Target, gamma-butyrobetaine hydroxylase-like N-terminal domain-containing protein: MSEPMPTLTRLERRQVDLHLTYDDGSEFTVSYDDLRHACPCAKCAPSRNDDETSKSLRRQVEALPPTKPTVRTVGNYALTFDWEDAGCSSGIYRFERLWALANRQDPDGGKPYVHGAW

Starting design, an 81-residue helical minibinder: SLFYLKMKRFFEKLEEWRQLSEKERREILELFKRYASPEGIDEDHEKFQRILEKIATDDRQDLVVNLILRFNLFRKIMENQ

Backbone model:
Amino acid sequence: MSEPMPTLTRLERRQVDLHLTYDDGSEFTVSYDDLRHACPCAKCAPSRNDDETSKSLRRQVEALPPTKPTVRTVGNYALTFDWEDAGCSSGIYRFERLWALANRQDPDGGKPYVHGAW
Amino acid sequence: SLFYLKMKRFFEKLEEWRQLSEKERREILELFKRYASPEGIDEDHEKFQRILEKIATDDRQDLVVNLILRFNLFRKIMENQ
């Protein structure tokens, strides 16, 4: 469990998901719906503190038209995605968060959002 | 510099690199030479990406990100030497 996370080396933007390849050869997919539901920004994160609001956020995300986002790196530690639609595109996804999503793990690590606690 | 020469050799082995034209390869290498170091791409990271995106079309946004991801891997390899 203390092994370092593998390094993301390649992504492919598909119509409805990302395909991710890591330097150990592992490959995963993350749907845009899951990615957007897991947005770490200050507007989206509180909605995941509660099951009811989390389900509401997921429905809002699922109602958006399926489009491929633009993708950019943020420093050497994260990616950001822009769908250019009415939904949220403000999230900065640290590579650790992407790894958790790829492995179907809780991107928040079981911890509720606490405003101002960076 | 030795860092740049090793970086260039690393990129030349990549399948993504082989798909580029010679002009694109030269322009991309000049960007990395100007803005990249063992510490990463400098504080103008957003500017670097926008310049790199002008070399590539929408169909190549994956390529732009993937070159940077591969540069991050190259940096990790160099740190272990």

The site lay mainly on β-strands, spanning target residues Thr7 to Arg13 and Thr70 to Gly75, together with Asp23 and Phe95. Binder helix 5 ran across it, presenting Val65, Ile68, Leu69 and Leu73 among the polar Gln61, Asp62, Asn66, Arg70 and Lys76. Helix 4 faced target Arg72, Thr73 and Gly75, and binder Glu16 in helix 2 paired with target Arg10. All changes were made in the binder, each trial starting from the best design so far, termed the working design. Structures and outcomes alike were computed rather than measured and may not reflect real binding.

## Trial 1: His45→Phe

Against the target, the His45→Phe variant was predicted to perform better than the starting design. In helix 4, histidine had lain against target Thr73 and Gly75 and hydrogen-bonded to both. Phenylalanine instead rested on the target's Gly75–Asn76 loop, while binder Gln49 gained a hydrogen bond to the Gly75 backbone. A flat, nonpolar ring may suit the exposed backbone around a glycine. This variant became the working design.

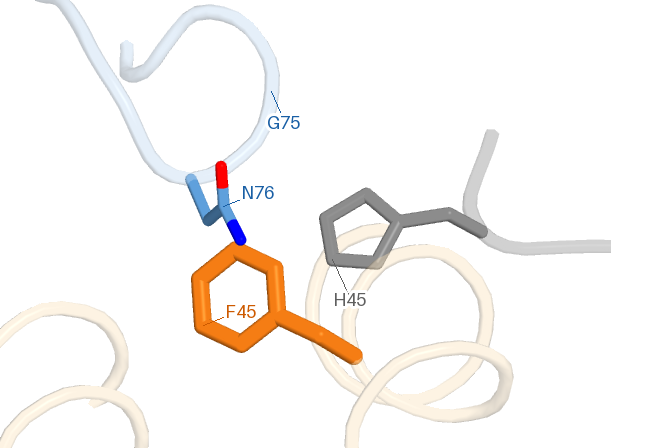
His45→Phe beside target Gly75 and Asn76, with the old binder laid onto the new pose (old side chain gray, new orange, target residues blue). The close-ups each come from a single predicted structure, whose polar contacts are dashed; only those that persist from model to model count as bonds in the text.

## Trial 2: Val65→Gly + Leu73→Tyr + Lys76→Gln

With Val65→Gly + Leu73→Tyr + Lys76→Gln, predicted binding was greatly diminished. Val65 in helix 5 had spanned two target strands, touching Leu11, Val71, Arg72 and Thr73, whereas glycine made no lasting contact. Tyrosine still met target Thr7 and Asp23, and glutamine kept the hydrogen bond to Thr7. Glycine, which removes packing and tends to destabilize helices, was the likeliest cause, although it was not tested alone. The changes were discarded.

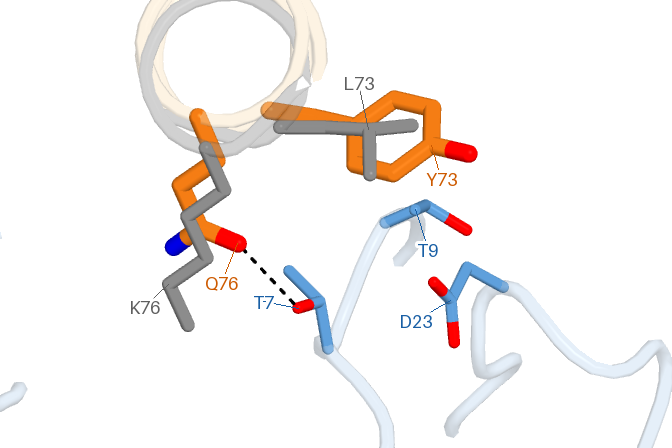
Leu73→Tyr + Lys76→Gln beside target Thr7, Thr9 and Asp23.

## Trial 3: Asp62→Trp

Judged against the working design, the Asp62→Trp variant's modelled hold on the target was far looser. Early in helix 5, aspartate had contacted target Glu12 and engaged Arg13 through both a salt bridge and a backbone hydrogen bond. Tryptophan only grazed target Leu11 and Arg13, and binder Gln61 also lost its grip on Arg13. A bulky neutral ring apparently could not replace the compact carboxylate, and Asp62 was retained.

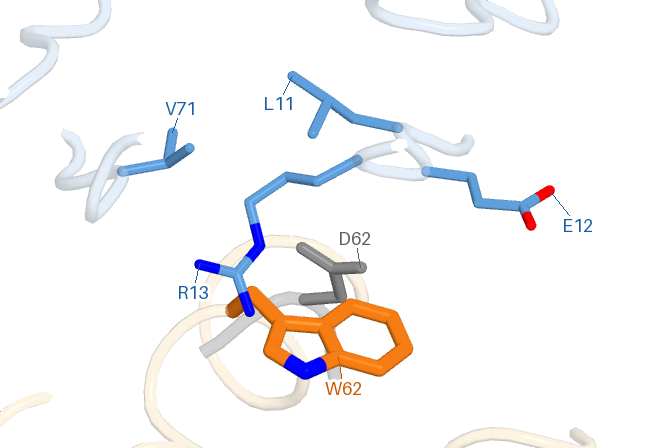
Asp62→Trp beside target Leu11, Glu12, Arg13 and Val71.

## Trial 4: Glu16→Asp + Phe45→Asp + Asp62→Asn

The Glu16→Asp + Phe45→Asp + Asp62→Asn variant's engagement with the target was expected to fade sharply. Asp16 preserved the salt bridge to target Arg10, but Asp45 scarcely reached the target's Gly75–Asn76 loop. Asn62 hydrogen-bonded to the backbone of target Leu11 and gave up the interactions with Arg13. Because asparagine is close to aspartate in size, this suggested that charge matters at position 62, though the accompanying changes may have contributed. None was kept.

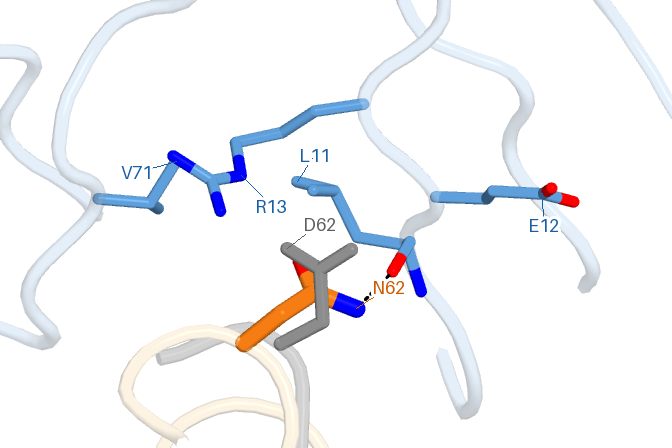
Asp62→Asn beside target Leu11, Glu12, Arg13 and Val71.

## Trial 5: Leu29→Asp + Asp44→Leu + Arg70→Leu

Introducing Leu29→Asp + Asp44→Leu + Arg70→Leu gave a large improvement in predicted binding. Positions 29 (helix 3) and 44 (helix 4) had no persistent target contact before or after. In helix 5, Leu70 lost arginine's hydrogen bond to the backbone of target Thr9 but still leaned on that residue. New packing appeared between binder Glu16, Asp62 and Leu73 and target Arg10, Leu11 and Thr9, respectively.

Binder Arg70 had lain near target Arg10 in the starting design, so relief of charge repulsion was plausible, but no change could be credited individually. All three were carried into the new working design, alongside Phe45.

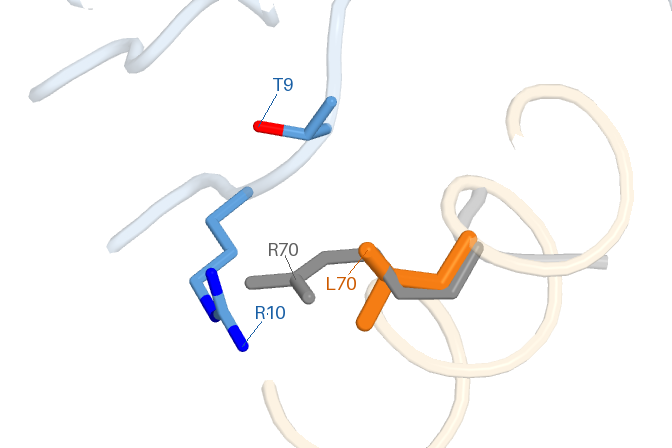
Arg70→Leu beside target Thr9 and Arg10.

## Trial 6: Glu16→Ile + Leu69→Asn + Lys76→Leu

The binder carrying Glu16→Ile + Leu69→Asn + Lys76→Leu was predicted to bind more loosely. Leu69, midway along helix 5, had nestled against target Leu8, Thr9, Arg10 and Phe95, of which the polar asparagine reached only Phe95. Ile16 lost the salt bridge to target Arg10, and Leu76 lost a salt bridge to target Asp23 and the hydrogen bond to Thr7. Reduced packing and lost charge pairing could each have contributed. The working design was unchanged.

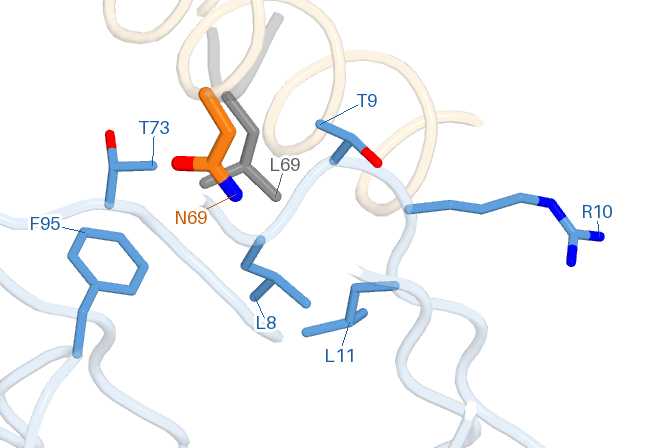
Leu69→Asn beside target Leu8 to Leu11, Thr73 and Phe95.

## Trial 7: Glu16→Arg + Leu70→Tyr + Lys76→Gln

The Glu16→Arg + Leu70→Tyr + Lys76→Gln variant was computed to perform far worse than the working design and was set aside. Arg16 placed a positive charge beside target Arg10, where a salt bridge had been. Tyr70 no longer rested on target Thr9, and Gln76 kept the hydrogen bond to target Thr7 without pairing with Asp23. The charge reversal was a plausible liability, though its share could not be separated.

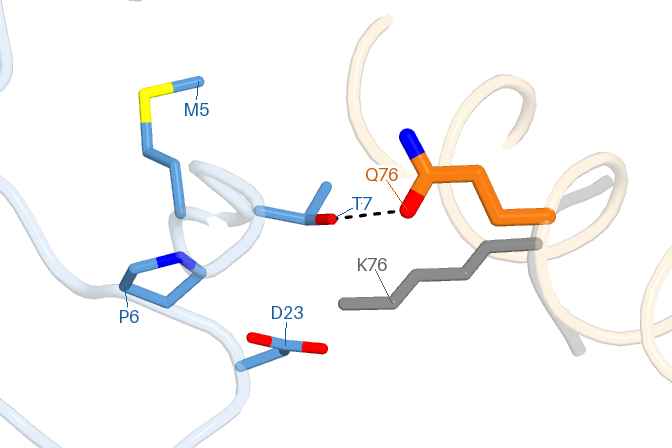
Lys76→Gln beside target Met5, Pro6, Thr7 and Asp23.

## Trial 8: Glu53→Ala + Asp58→Glu + Arg75→Ile

With Glu53→Ala + Asp58→Glu + Arg75→Ile, predicted binding was roughly preserved. Binder Glu53 (helix 4) and Arg75 (helix 5) had only brushed target Thr73 and Asn76, and their replacements made no stable contact. In the loop before helix 5, Glu58 lost a hydrogen bond from its backbone to target Arg13. The hydrogen bonds of binder Gln49 and the salt bridge of binder Lys76 also disappeared, suggesting that these were dispensable here. The changes were not adopted.

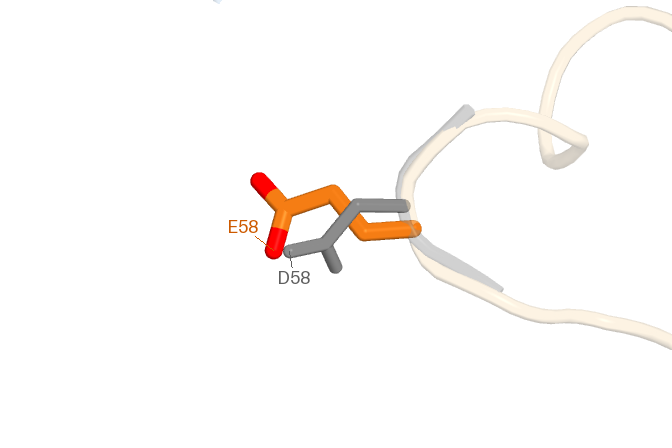
Asp58→Glu, with no target residue close enough to be drawn.

## Trial 9: Phe45→Met + Gln61→Asp + Leu69→Ile

Relative to the working design, the modelled hold of the Phe45→Met + Gln61→Asp + Leu69→Ile variant was looser. Near the start of helix 5, Asp61 formed a salt bridge with target Arg13 and kept glutamine's hydrogen bond to the Val71 backbone. However, Met45 left the target's Gly75–Asn76 loop, and the β-branched Ile69 no longer reached target Arg10. These losses may have outweighed the new charge pair. The variant was dropped.

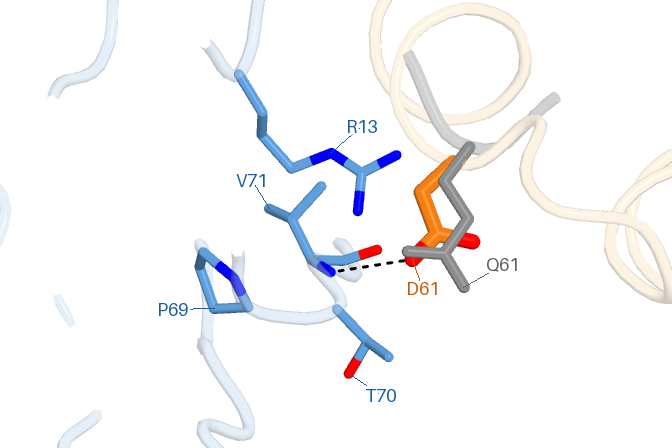
Gln61→Asp beside target Arg13, Pro69, Thr70 and Val71.

## Trial 10: Asp58→Ala

The Asp58→Ala variant's engagement with the target was expected to remain about steady. Alanine only skimmed target Arg13, losing the hydrogen bond made by the binder's loop backbone, and no other contact shifted. As in trial 8, that bond appeared to contribute little. The working design kept Asp58.

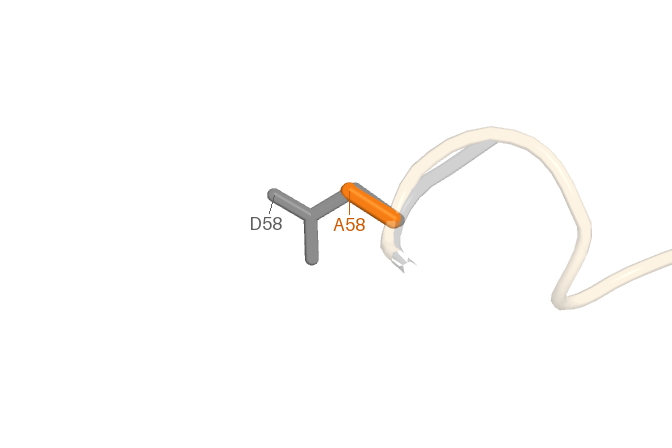
Asp58→Ala, with no target residue near enough to be shown.

## Trial 11: Gln61→Asn + Asp62→Arg + Leu69→Thr

Introducing Gln61→Asn + Asp62→Arg + Leu69→Thr produced a steep decline in predicted binding. The variant could not be placed reliably on the target, so no new contacts could be read. Arg62 would be expected to repel target Arg13, while the shorter Asn61 and Thr69 might fall short of their former partners, including target Val71 and Phe95. These explanations remained conjectural, and the changes were discarded.

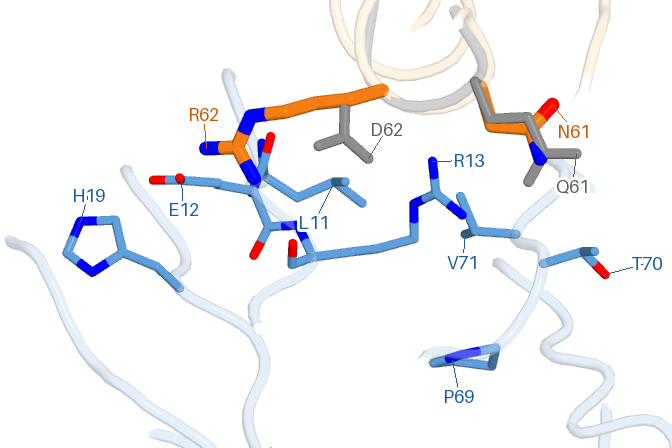
Gln61→Asn + Asp62→Arg laid onto the earlier design's pose, near target Leu11 to Arg13 and Pro69 to Val71.

## Trial 12: Phe45→Gln

The binder carrying Phe45→Gln was predicted to bind much like the working design. Glutamine gave up the ring's packing on the target loop, making only glancing contact with Asn76, and binder Gln49 lost its hydrogen bond to target Thr73. The ring was thus apparently not required in this background, and the contacts did not explain why glutamine matched phenylalanine when histidine had not. Phe45 was retained.

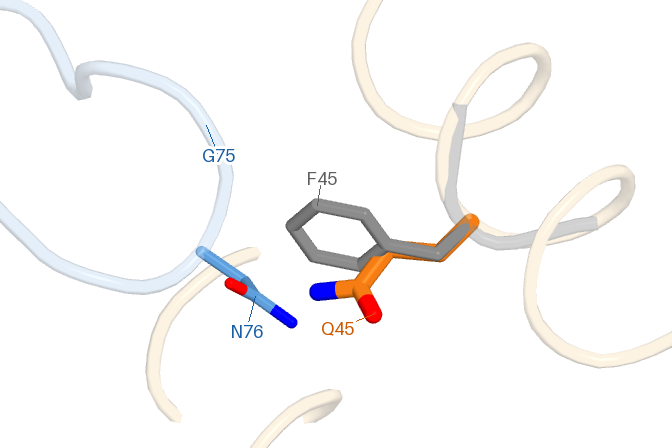
Phe45→Gln beside target Gly75 and Asn76.

## Trial 13: Leu14→Met + Glu16→Leu + Ile68→Val

Against the target, the Leu14→Met + Glu16→Leu + Ile68→Val variant was predicted to perform worse than the working design. Binder loop residue 14 lost a marginal contact with target Arg10, and Leu16 could not form the salt bridge to it. The smaller Val68 in helix 5 still touched target Thr73, but binder Asp62 and Val65 lost contact with target Leu11. The missing salt bridge was one plausible cause, and none of the changes was kept.

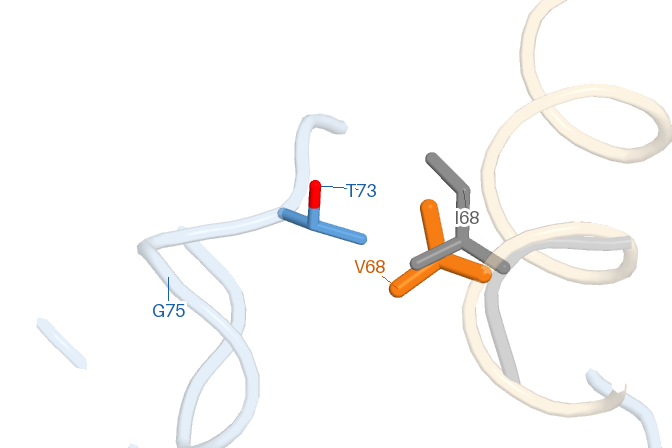
Ile68→Val beside target Thr73 and Gly75.

## Trial 14: Leu70→Met

With Leu70→Met, computed binding was essentially preserved. Methionine lay against target Thr9 as leucine had, suggesting that either nonpolar chain suited this spot. Binder Asp62 and Val65 again lost contact with target Leu11, so that loss alone probably did not explain trial 13. Leu70 stayed in the working design.

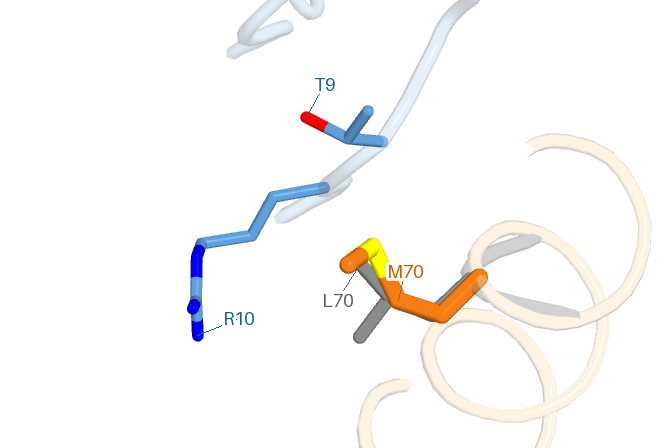
Leu70→Met beside target Thr9 and Arg10.

## Trial 15: Glu16→Ala + Gln61→Glu + Leu69→Phe

Judged against the working design, the Glu16→Ala + Gln61→Glu + Leu69→Phe variant's predicted hold was much looser. Glu61 gained a salt bridge to target Arg13, and Phe69 added target Leu11 and Leu79 to leucine's contacts. Meanwhile, Ala16 lost the pairing with target Arg10, and binder Gln49 lost its hydrogen bonds. The missing charge or crowding by the ring may have been responsible; a wider set of contacts did not ensure a better fit. The variant was not carried forward.

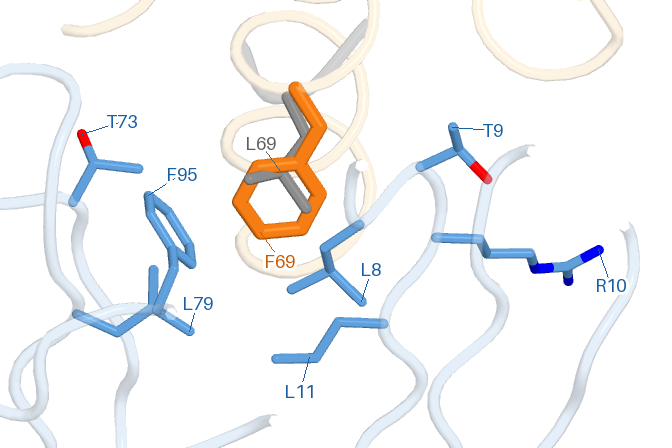
Leu69→Phe beside target Leu8 to Leu11, Thr73, Leu79 and Phe95.

## Trial 16: Leu69→Trp + Leu73→Tyr + Lys76→Gln

The Leu69→Trp + Leu73→Tyr + Lys76→Gln variant's engagement with the target was expected to weaken greatly. No dependable binding arrangement emerged, leaving its contacts unknown. Tryptophan may have been too large for leucine's place against target Leu8 and Phe95. The other two changes, at positions facing target Asp23, had also occurred in the unfavorable trial 2 and could not be excluded. All three were discarded.

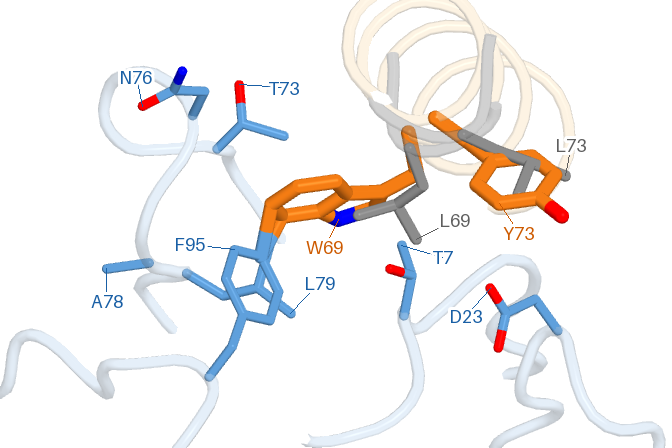
Leu69→Trp + Leu73→Tyr with target residues including Thr7, Asp23, Leu79 and Phe95.

## Final design

The best design overall came from trial 5 and carried Leu29→Asp + Asp44→Leu + His45→Phe + Arg70→Leu. It was predicted to bind far better than the starting design, with a confidently modelled interface.

Final sequence: SLFYLKMKRFFEKLEEWRQLSEKERREIDELFKRYASPEGIDELFEKFQRILEKIATDDRQDLVVNLILLFNLFRKIMENQ

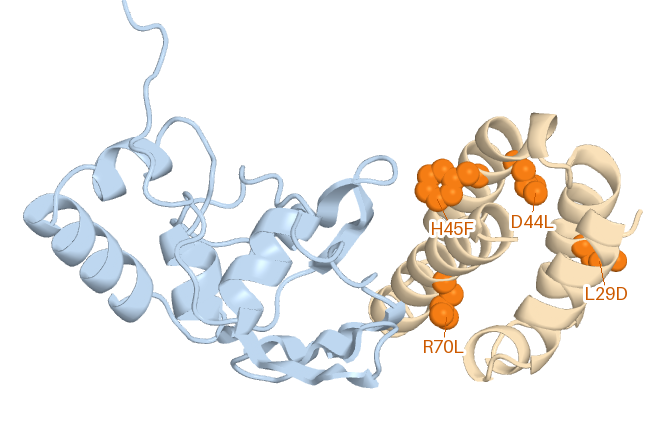
The final complex, with the target pale blue, the binder pale orange and side chains differing from the start as orange spheres.

The predictions favored a helix laying medium-sized aliphatic side chains across the target's strands: binder Val65 against target Leu11 and Val71, Leu69 against target Leu8 and Phe95, and leucine or methionine at position 70 against target Thr9. Around these, they favored acidic partners for the target's arginines, with binder Asp62 meeting Arg13 and binder Glu16 meeting Arg10. Binder Gln61 and Asn66 hydrogen-bonded to the target backbone, while binder Ile68, Leu73 and Lys76 extended the interface. At binder position 45, phenylalanine was preferred to histidine and glutamine later served about as well; positions 53, 58 and 75 tolerated the replacements tried.

The predictions disfavored variants that removed or reversed the negative charge at binder position 16 or 62, put glycine at 65, or replaced Leu69 with a polar, β-branched or aromatic residue. An added salt bridge from position 61 did not rescue the variants that carried it. Among these cautions, only Asp62 was supported by a single change, and the rest were inferred from combinations.